Biochemist: The target is a TfoX N-terminal domain-containing protein from Paracoccus: MARDRQTEELLREALLAALPRGTQLAERPMFGAQGFMLHGNLIGAASDRGVMLRVGKDAMPDALDLPGVGPMEMSGRTMGGFVRADETAHDDPDTLSRLTALAAAATLSLPPK

The starting design is an 82-residue minibinder: PPPLSPEERAEFERYMRRELRRAEREYLRERGRPLPPEPENDDEIDPDLEMVLGLYFMKYPSGGPLPPGMPTPREIVEMYYQ

What is the site like?

Structural biologist: It is rich in methionine. The target's strands supply Met30, Met37, Leu42, Met52 and Phe82, and its loops add Met1, Phe31, Met72, Met74 and Met79. Positive charge comes from its Arg28, Arg49, Arg54, Arg77 and Lys113. The binder meets this surface mainly with helix 2, helped by helices 1 and 3. Every structure and outcome here is computed, not measured in a lab.

Biochemist: What happens with Asp42→Pro/Met70→His, both in binder loops?

Structural biologist: The pair is predicted to boost binding, and both swaps carry forward. Neither position keeps in contact with the target, before or after. Elsewhere, binder Arg9 gains a hydrogen bond to target Ser75, while binder Met51 trades target Met79 for Gly44. Proline may stiffen its loop, but the contacts offer no clear explanation.

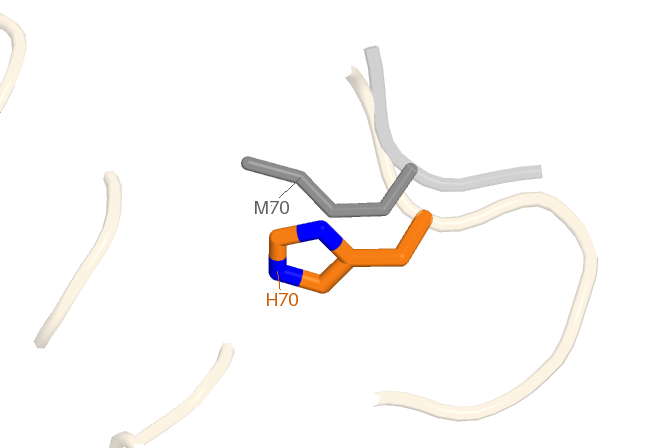
Met70→His has no target residue near enough to draw; close-ups show old side chains in gray, new ones in orange and target residues in blue. Throughout, dashed lines are the polar contacts of just the one model drawn; a bond that most other predictions lack is treated as absent in the text.

Biochemist: And Gln82→Pro, at the binder's C-terminus?

Structural biologist: Predicted binding is essentially unchanged, so Gln82 stays. Glutamine rests against target Arg28, whereas proline lies against target Lys113. Binder Met79 gains a backbone hydrogen bond to that arginine but leaves target Met30 and Phe31, so the changes may cancel.

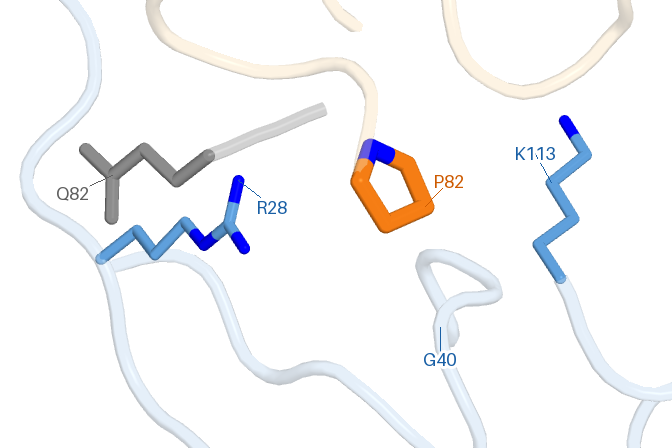
Gln82→Pro with target Arg28, Gly40 and Lys113, the old binder overlaid on the new pose.

Biochemist: What about Val52→Ile/Lys59→Ile in helix 2?

Structural biologist: That design is expected to be a weaker binder. Ile52 touches target Met30 and Phe31, as valine does. Ile59 keeps Phe31 and reaches target Ser47 and Arg49, but lacks lysine's hydrogen bond to the backbone of target Met1. That bond might matter, or the extra bulk at 52; the two can't be separated.

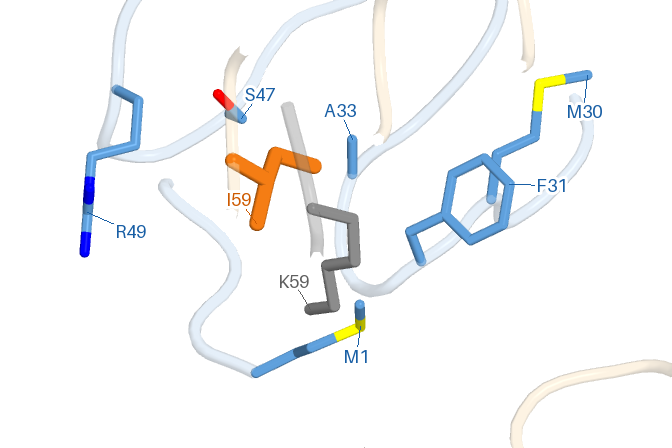
Lys59→Ile near target Met1, Phe31, Ser47 and Arg49, the old binder overlaid on the new pose.

Biochemist: How does Phe57→Met, in the same helix, fare?

Structural biologist: It is a predicted gain and joins the best design so far. Phenylalanine lies against target Met74, while methionine has no lasting contact. However, binder Glu50 now forms a salt bridge with target Arg77, binder Arg17 settles against that arginine, and binder Met51 recovers target Met79. Removing the rigid ring may let this edge of the interface fit better.

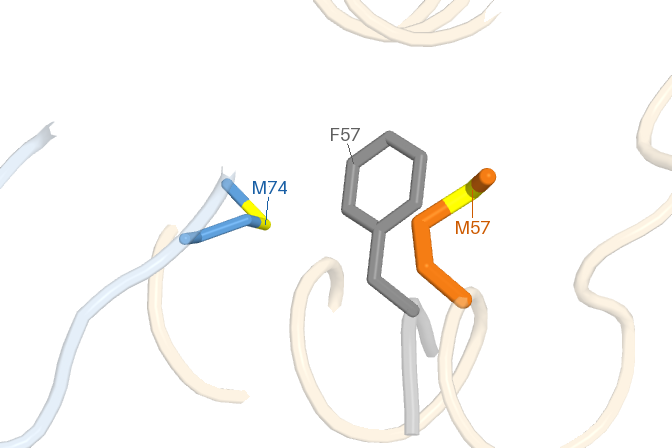
Phe57→Met beside target Met74.

Biochemist: What does Leu55→Arg do, midway along helix 2?

Structural biologist: It is predicted to diminish binding sharply. Leucine nestles among target Met1, Met30, Ala33 and Met52. Arginine loses Met52 and stretches to target Phe31 and Met74, while binder Val52 comes off target Met30. The likely trouble is a long, charged side chain in a greasy hollow that cannot replace its lost water.

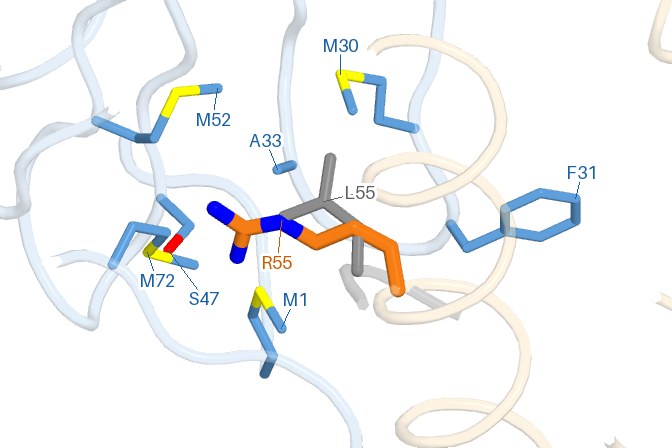
Leu55→Arg among target Met1, Met30, Phe31, Ala33 and Met52.

Biochemist: Suppose we take Pro47→Phe/Tyr80→Gln, in helices 2 and 3.

Structural biologist: The predicted loss is large. Binder Pro47 only grazes target Phe82, and phenylalanine makes fuller contact with it and with target Met79. But binder Tyr80 lies against target Met37 and Lys113 and hydrogen-bonds to Lys113 and the Gly40 backbone, all of which glutamine hardly reaches. Losing that anchor is a plausible cause, though replacing proline may contribute.

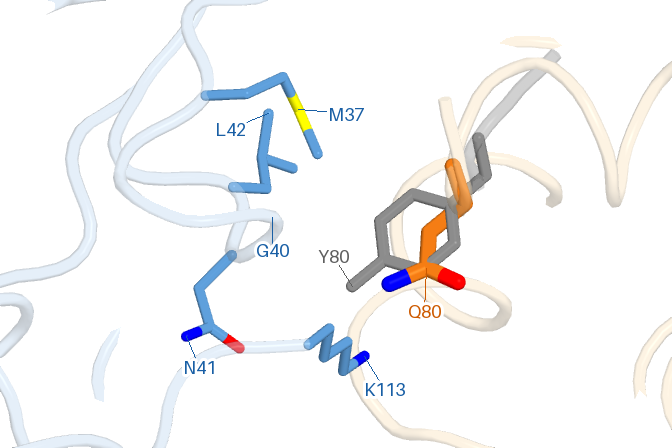
Tyr80→Gln with target Met37, Gly40 and Lys113.

Biochemist: And Tyr56→Phe/Met58→Arg, back in helix 2?

Structural biologist: This design is predicted to bind more weakly. Either ring at binder position 56 meets target Phe31. At 58, methionine touches target Met1, whereas arginine moves to target Met72 and brings its charge close to target Arg49. Repulsion is a reasonable suspect, but the missing tyrosine hydroxyl could also count.

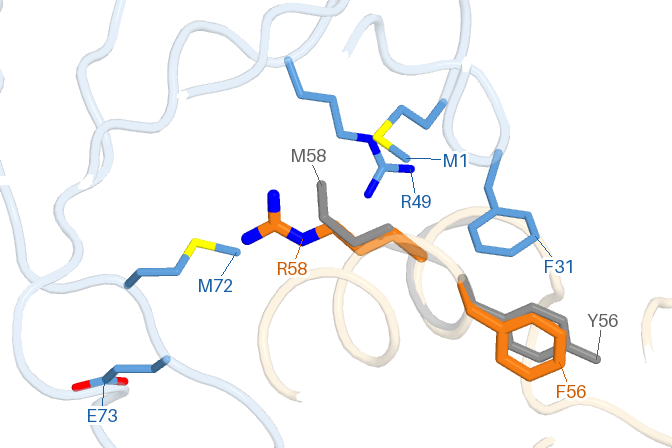
Tyr56→Phe/Met58→Arg near target Met1, Phe31, Arg49 and Met72.

Biochemist: Where does Leu53→Ile/Lys59→Trp, also in helix 2, come out?

Structural biologist: It is expected to be a much weaker binder. Isoleucine preserves leucine's contact with target Met74. Tryptophan merely brushes target Met1 and Phe31, where lysine has a hydrogen bond and close contact, respectively. As with Ile59, a slender, flexible side chain may suit this spot better, but neither design changes Lys59 alone.

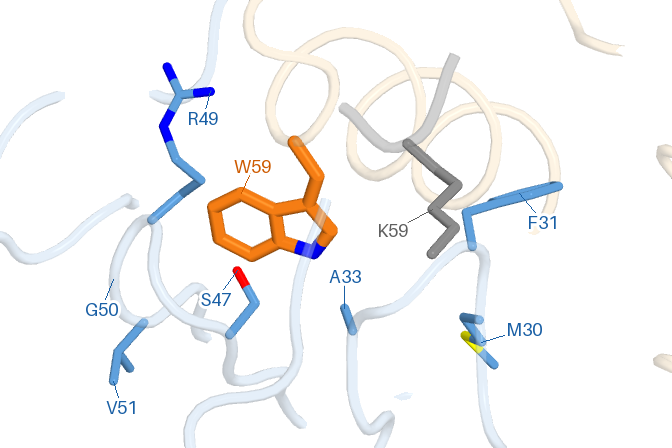
Lys59→Trp near target Met30, Phe31 and Arg49, the old binder overlaid on the new pose.

Biochemist: What about Met79→Gln in the binder's helix 3?

Structural biologist: The predicted effect is negative. The methionine covers target Met30 and Phe31, and its backbone hydrogen-bonds to target Arg28. Glutamine only skims target Arg28 and Pro29. The two side chains are similar in length, which suggests that this patch needs the nonpolar character.

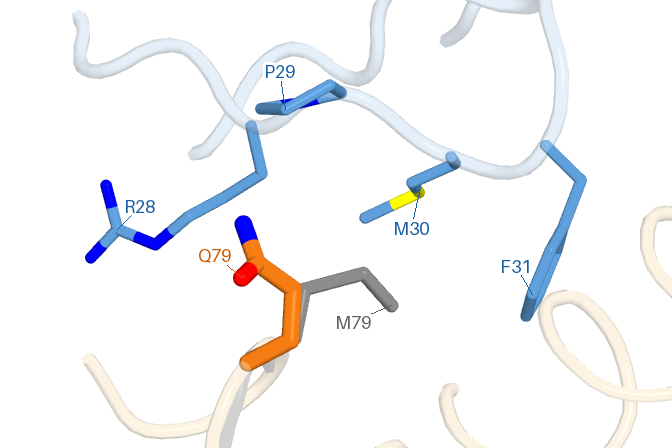
Met79→Gln with target Arg28, Pro29, Met30 and Phe31.

Biochemist: In helix 1, what comes of Glu13→Gln/Arg17→Gln?

Structural biologist: Together they are predicted to diminish binding greatly. Gln13 retains glutamate's contact with target Met74 and its hydrogen bond to target Ser75. Binder Arg17 lies against target Arg77 despite their like charges, and Gln17 largely lets go. Arginines can stack, so that contact may be useful. The swaps also remove a possible salt bridge within the helix, and either could be responsible.

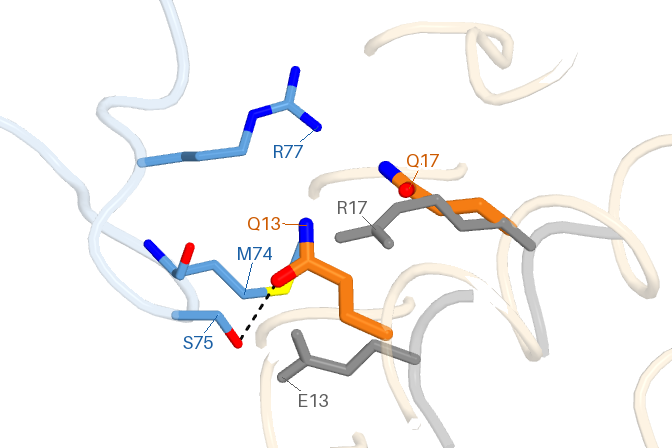
Glu13→Gln/Arg17→Gln facing target Met74, Ser75 and Arg77.

Biochemist: And Tyr60→Thr, in the loop after helix 2?

Structural biologist: It makes no real difference to predicted binding and isn't kept. Tyrosine only brushes target Phe31, and threonine has no regular partner, so the ring seems dispensable.

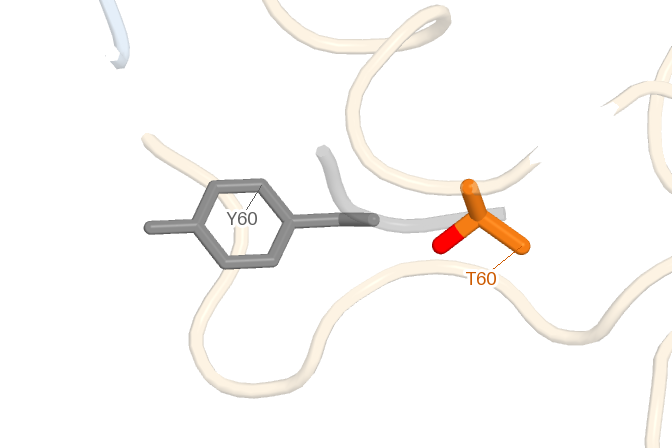
Tyr60→Thr, the old binder overlaid on the new pose, with no target residue near enough to draw.

Biochemist: How does Met58→Tyr do?

Structural biologist: It brings a steep predicted loss. Tyrosine keeps methionine's contact with target Met1, and both touches and hydrogen-bonds to target Arg49. Yet binder Leu55 loses target Met52, as it does in the design with Arg58. Perhaps a larger side chain here unsettles the neighboring core, outweighing any new bond.

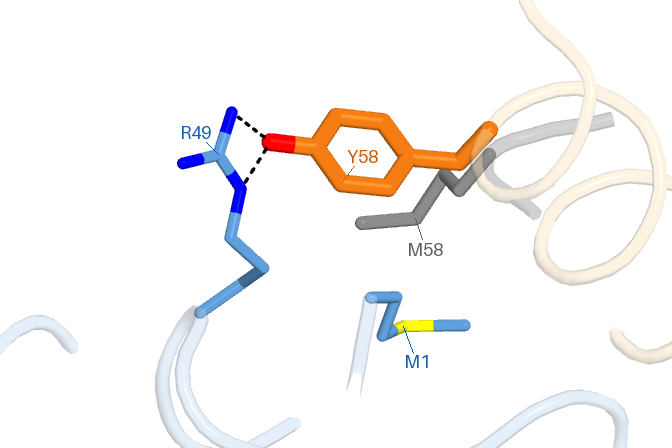
Met58→Tyr with target Met1 and Arg49.

Biochemist: What about Asp48→Met/Met58→Arg, toward opposite ends of helix 2?

Structural biologist: That design is predicted to bind far more weakly. Binder Asp48 forms salt bridges with target Arg54 and Lys113 and a hydrogen bond to the target's Leu42 backbone. Methionine offers only nonpolar contact with target Met37 and Leu42. Binder Arg58 again sits near target Arg49, the binder shifts position, and its Met51 loses target Phe82. The missing salt bridges probably matter, though both swaps may contribute.

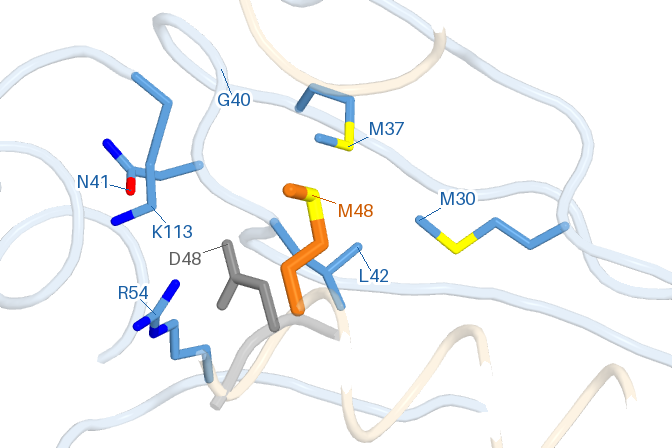
Asp48→Met with target Met37, Leu42, Arg54 and Lys113.

Biochemist: And Arg21→Ala/Pro67→Lys, in helix 1 and a loop?

Structural biologist: The result is expected to be a stronger binder, and it becomes the best design so far. Neither position engages the target consistently, with the old residues or the new. Alanine favors helices and might steady the fold, but the contacts don't explain the result.

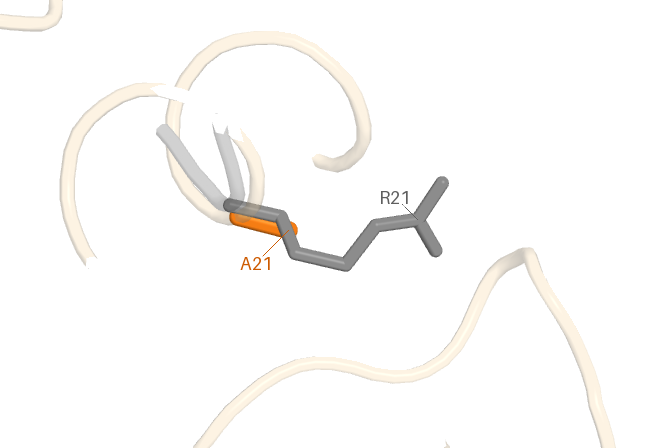
Arg21→Ala, with no target residue near enough to draw.

Biochemist: What does Gln82→Ile do at the binder's tip?

Structural biologist: Its predicted effect is negative. Glutamine's snug contact with target Arg28 gives way to a backbone hydrogen bond. Proline also gives up that contact, without a penalty, so its loss alone is no explanation. The new contact proline makes with target Lys113, which isoleucine lacks, may compensate.

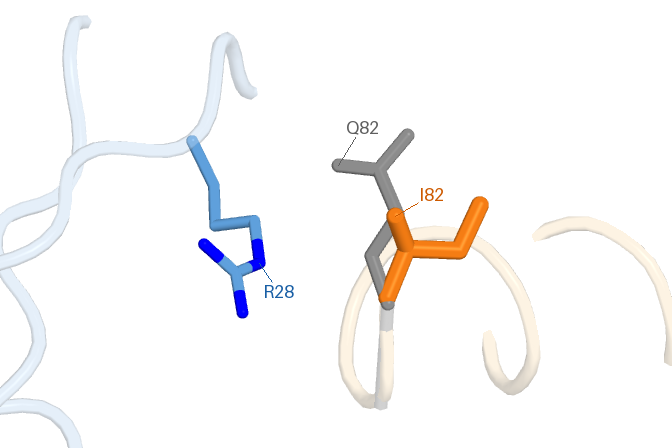
Gln82→Ile beside target Arg28.

Biochemist: And Arg9→Leu/Asp48→Pro, in helices 1 and 2?

Structural biologist: The pair is predicted to diminish binding severely. At binder position 9, either residue only grazes target Ser75. Binder Pro48 touches target Asn41 and Leu110 but has none of aspartate's salt bridges or its hydrogen bond, and binder Glu50 loses its bridge to target Arg77. As with Met48, the missing carboxylate is the likeliest cause, although neither swap appears alone.

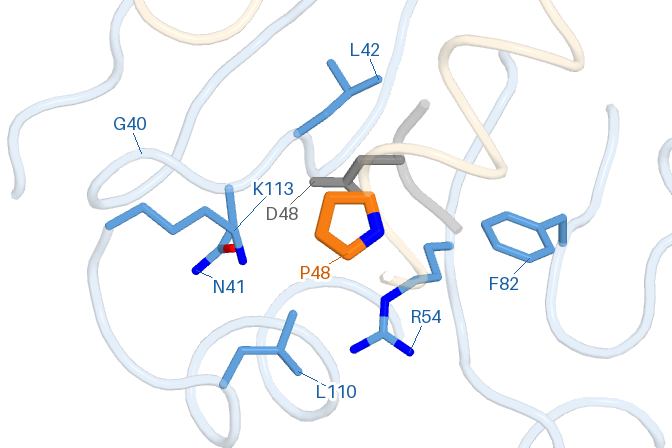
Asp48→Pro near target Asn41, Leu42, Arg54, Leu110 and Lys113.

Biochemist: Which design is best overall?

Structural biologist: The one carrying Arg21→Ala/Asp42→Pro/Phe57→Met/Pro67→Lys/Met70→His: PPPLSPEERAEFERYMRRELARAEREYLRERGRPLPPEPENPDEIDPDLEMVLGLYMMKYPSGGPLKPGHPTPREIVEMYYQ

It is predicted to bind far more tightly than the start, and its modelled interface is confident. None of the five new residues holds a lasting contact with the target, so their benefit is presumably indirect.

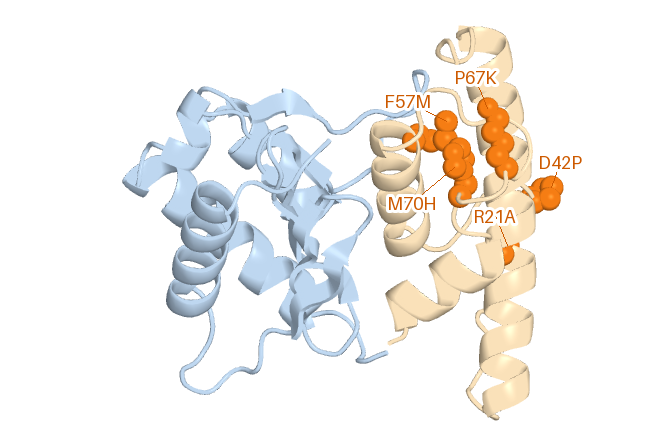
The final complex, with the target pale blue, the binder pale orange and the side chains that differ from the start as orange spheres.

Biochemist: So what does this target want from a binder?

Structural biologist: The predictions favor a nonpolar core on helix 2. Binder Met51 meets target Leu42, Phe82 and several methionines, while binder Leu55 fills the hollow by target Met30 and Met52. The binder's Val52, Tyr56, Lys59, Ile76 and Met79 surround target Phe31.

Around that core, they favor acidic residues facing the target's positive charges: binder Asp48 against Arg54 and Lys113, Asp46 against Lys113, and Glu50 against Arg77. Binder Tyr80 supplies a ring and hydrogen bonds, and the binder's Glu13 and Arg17 are worth keeping together, though some of this evidence comes from paired swaps. Flexible methionine is preferred at binder positions 57 and 58.

They disfavor charge at binder position 55, a polar side chain at 79, larger residues at 58, isoleucine at 82, and designs that give up Asp48, Lys59 or Tyr80. An added contact is no guarantee of a predicted gain, especially when the existing fit suffers.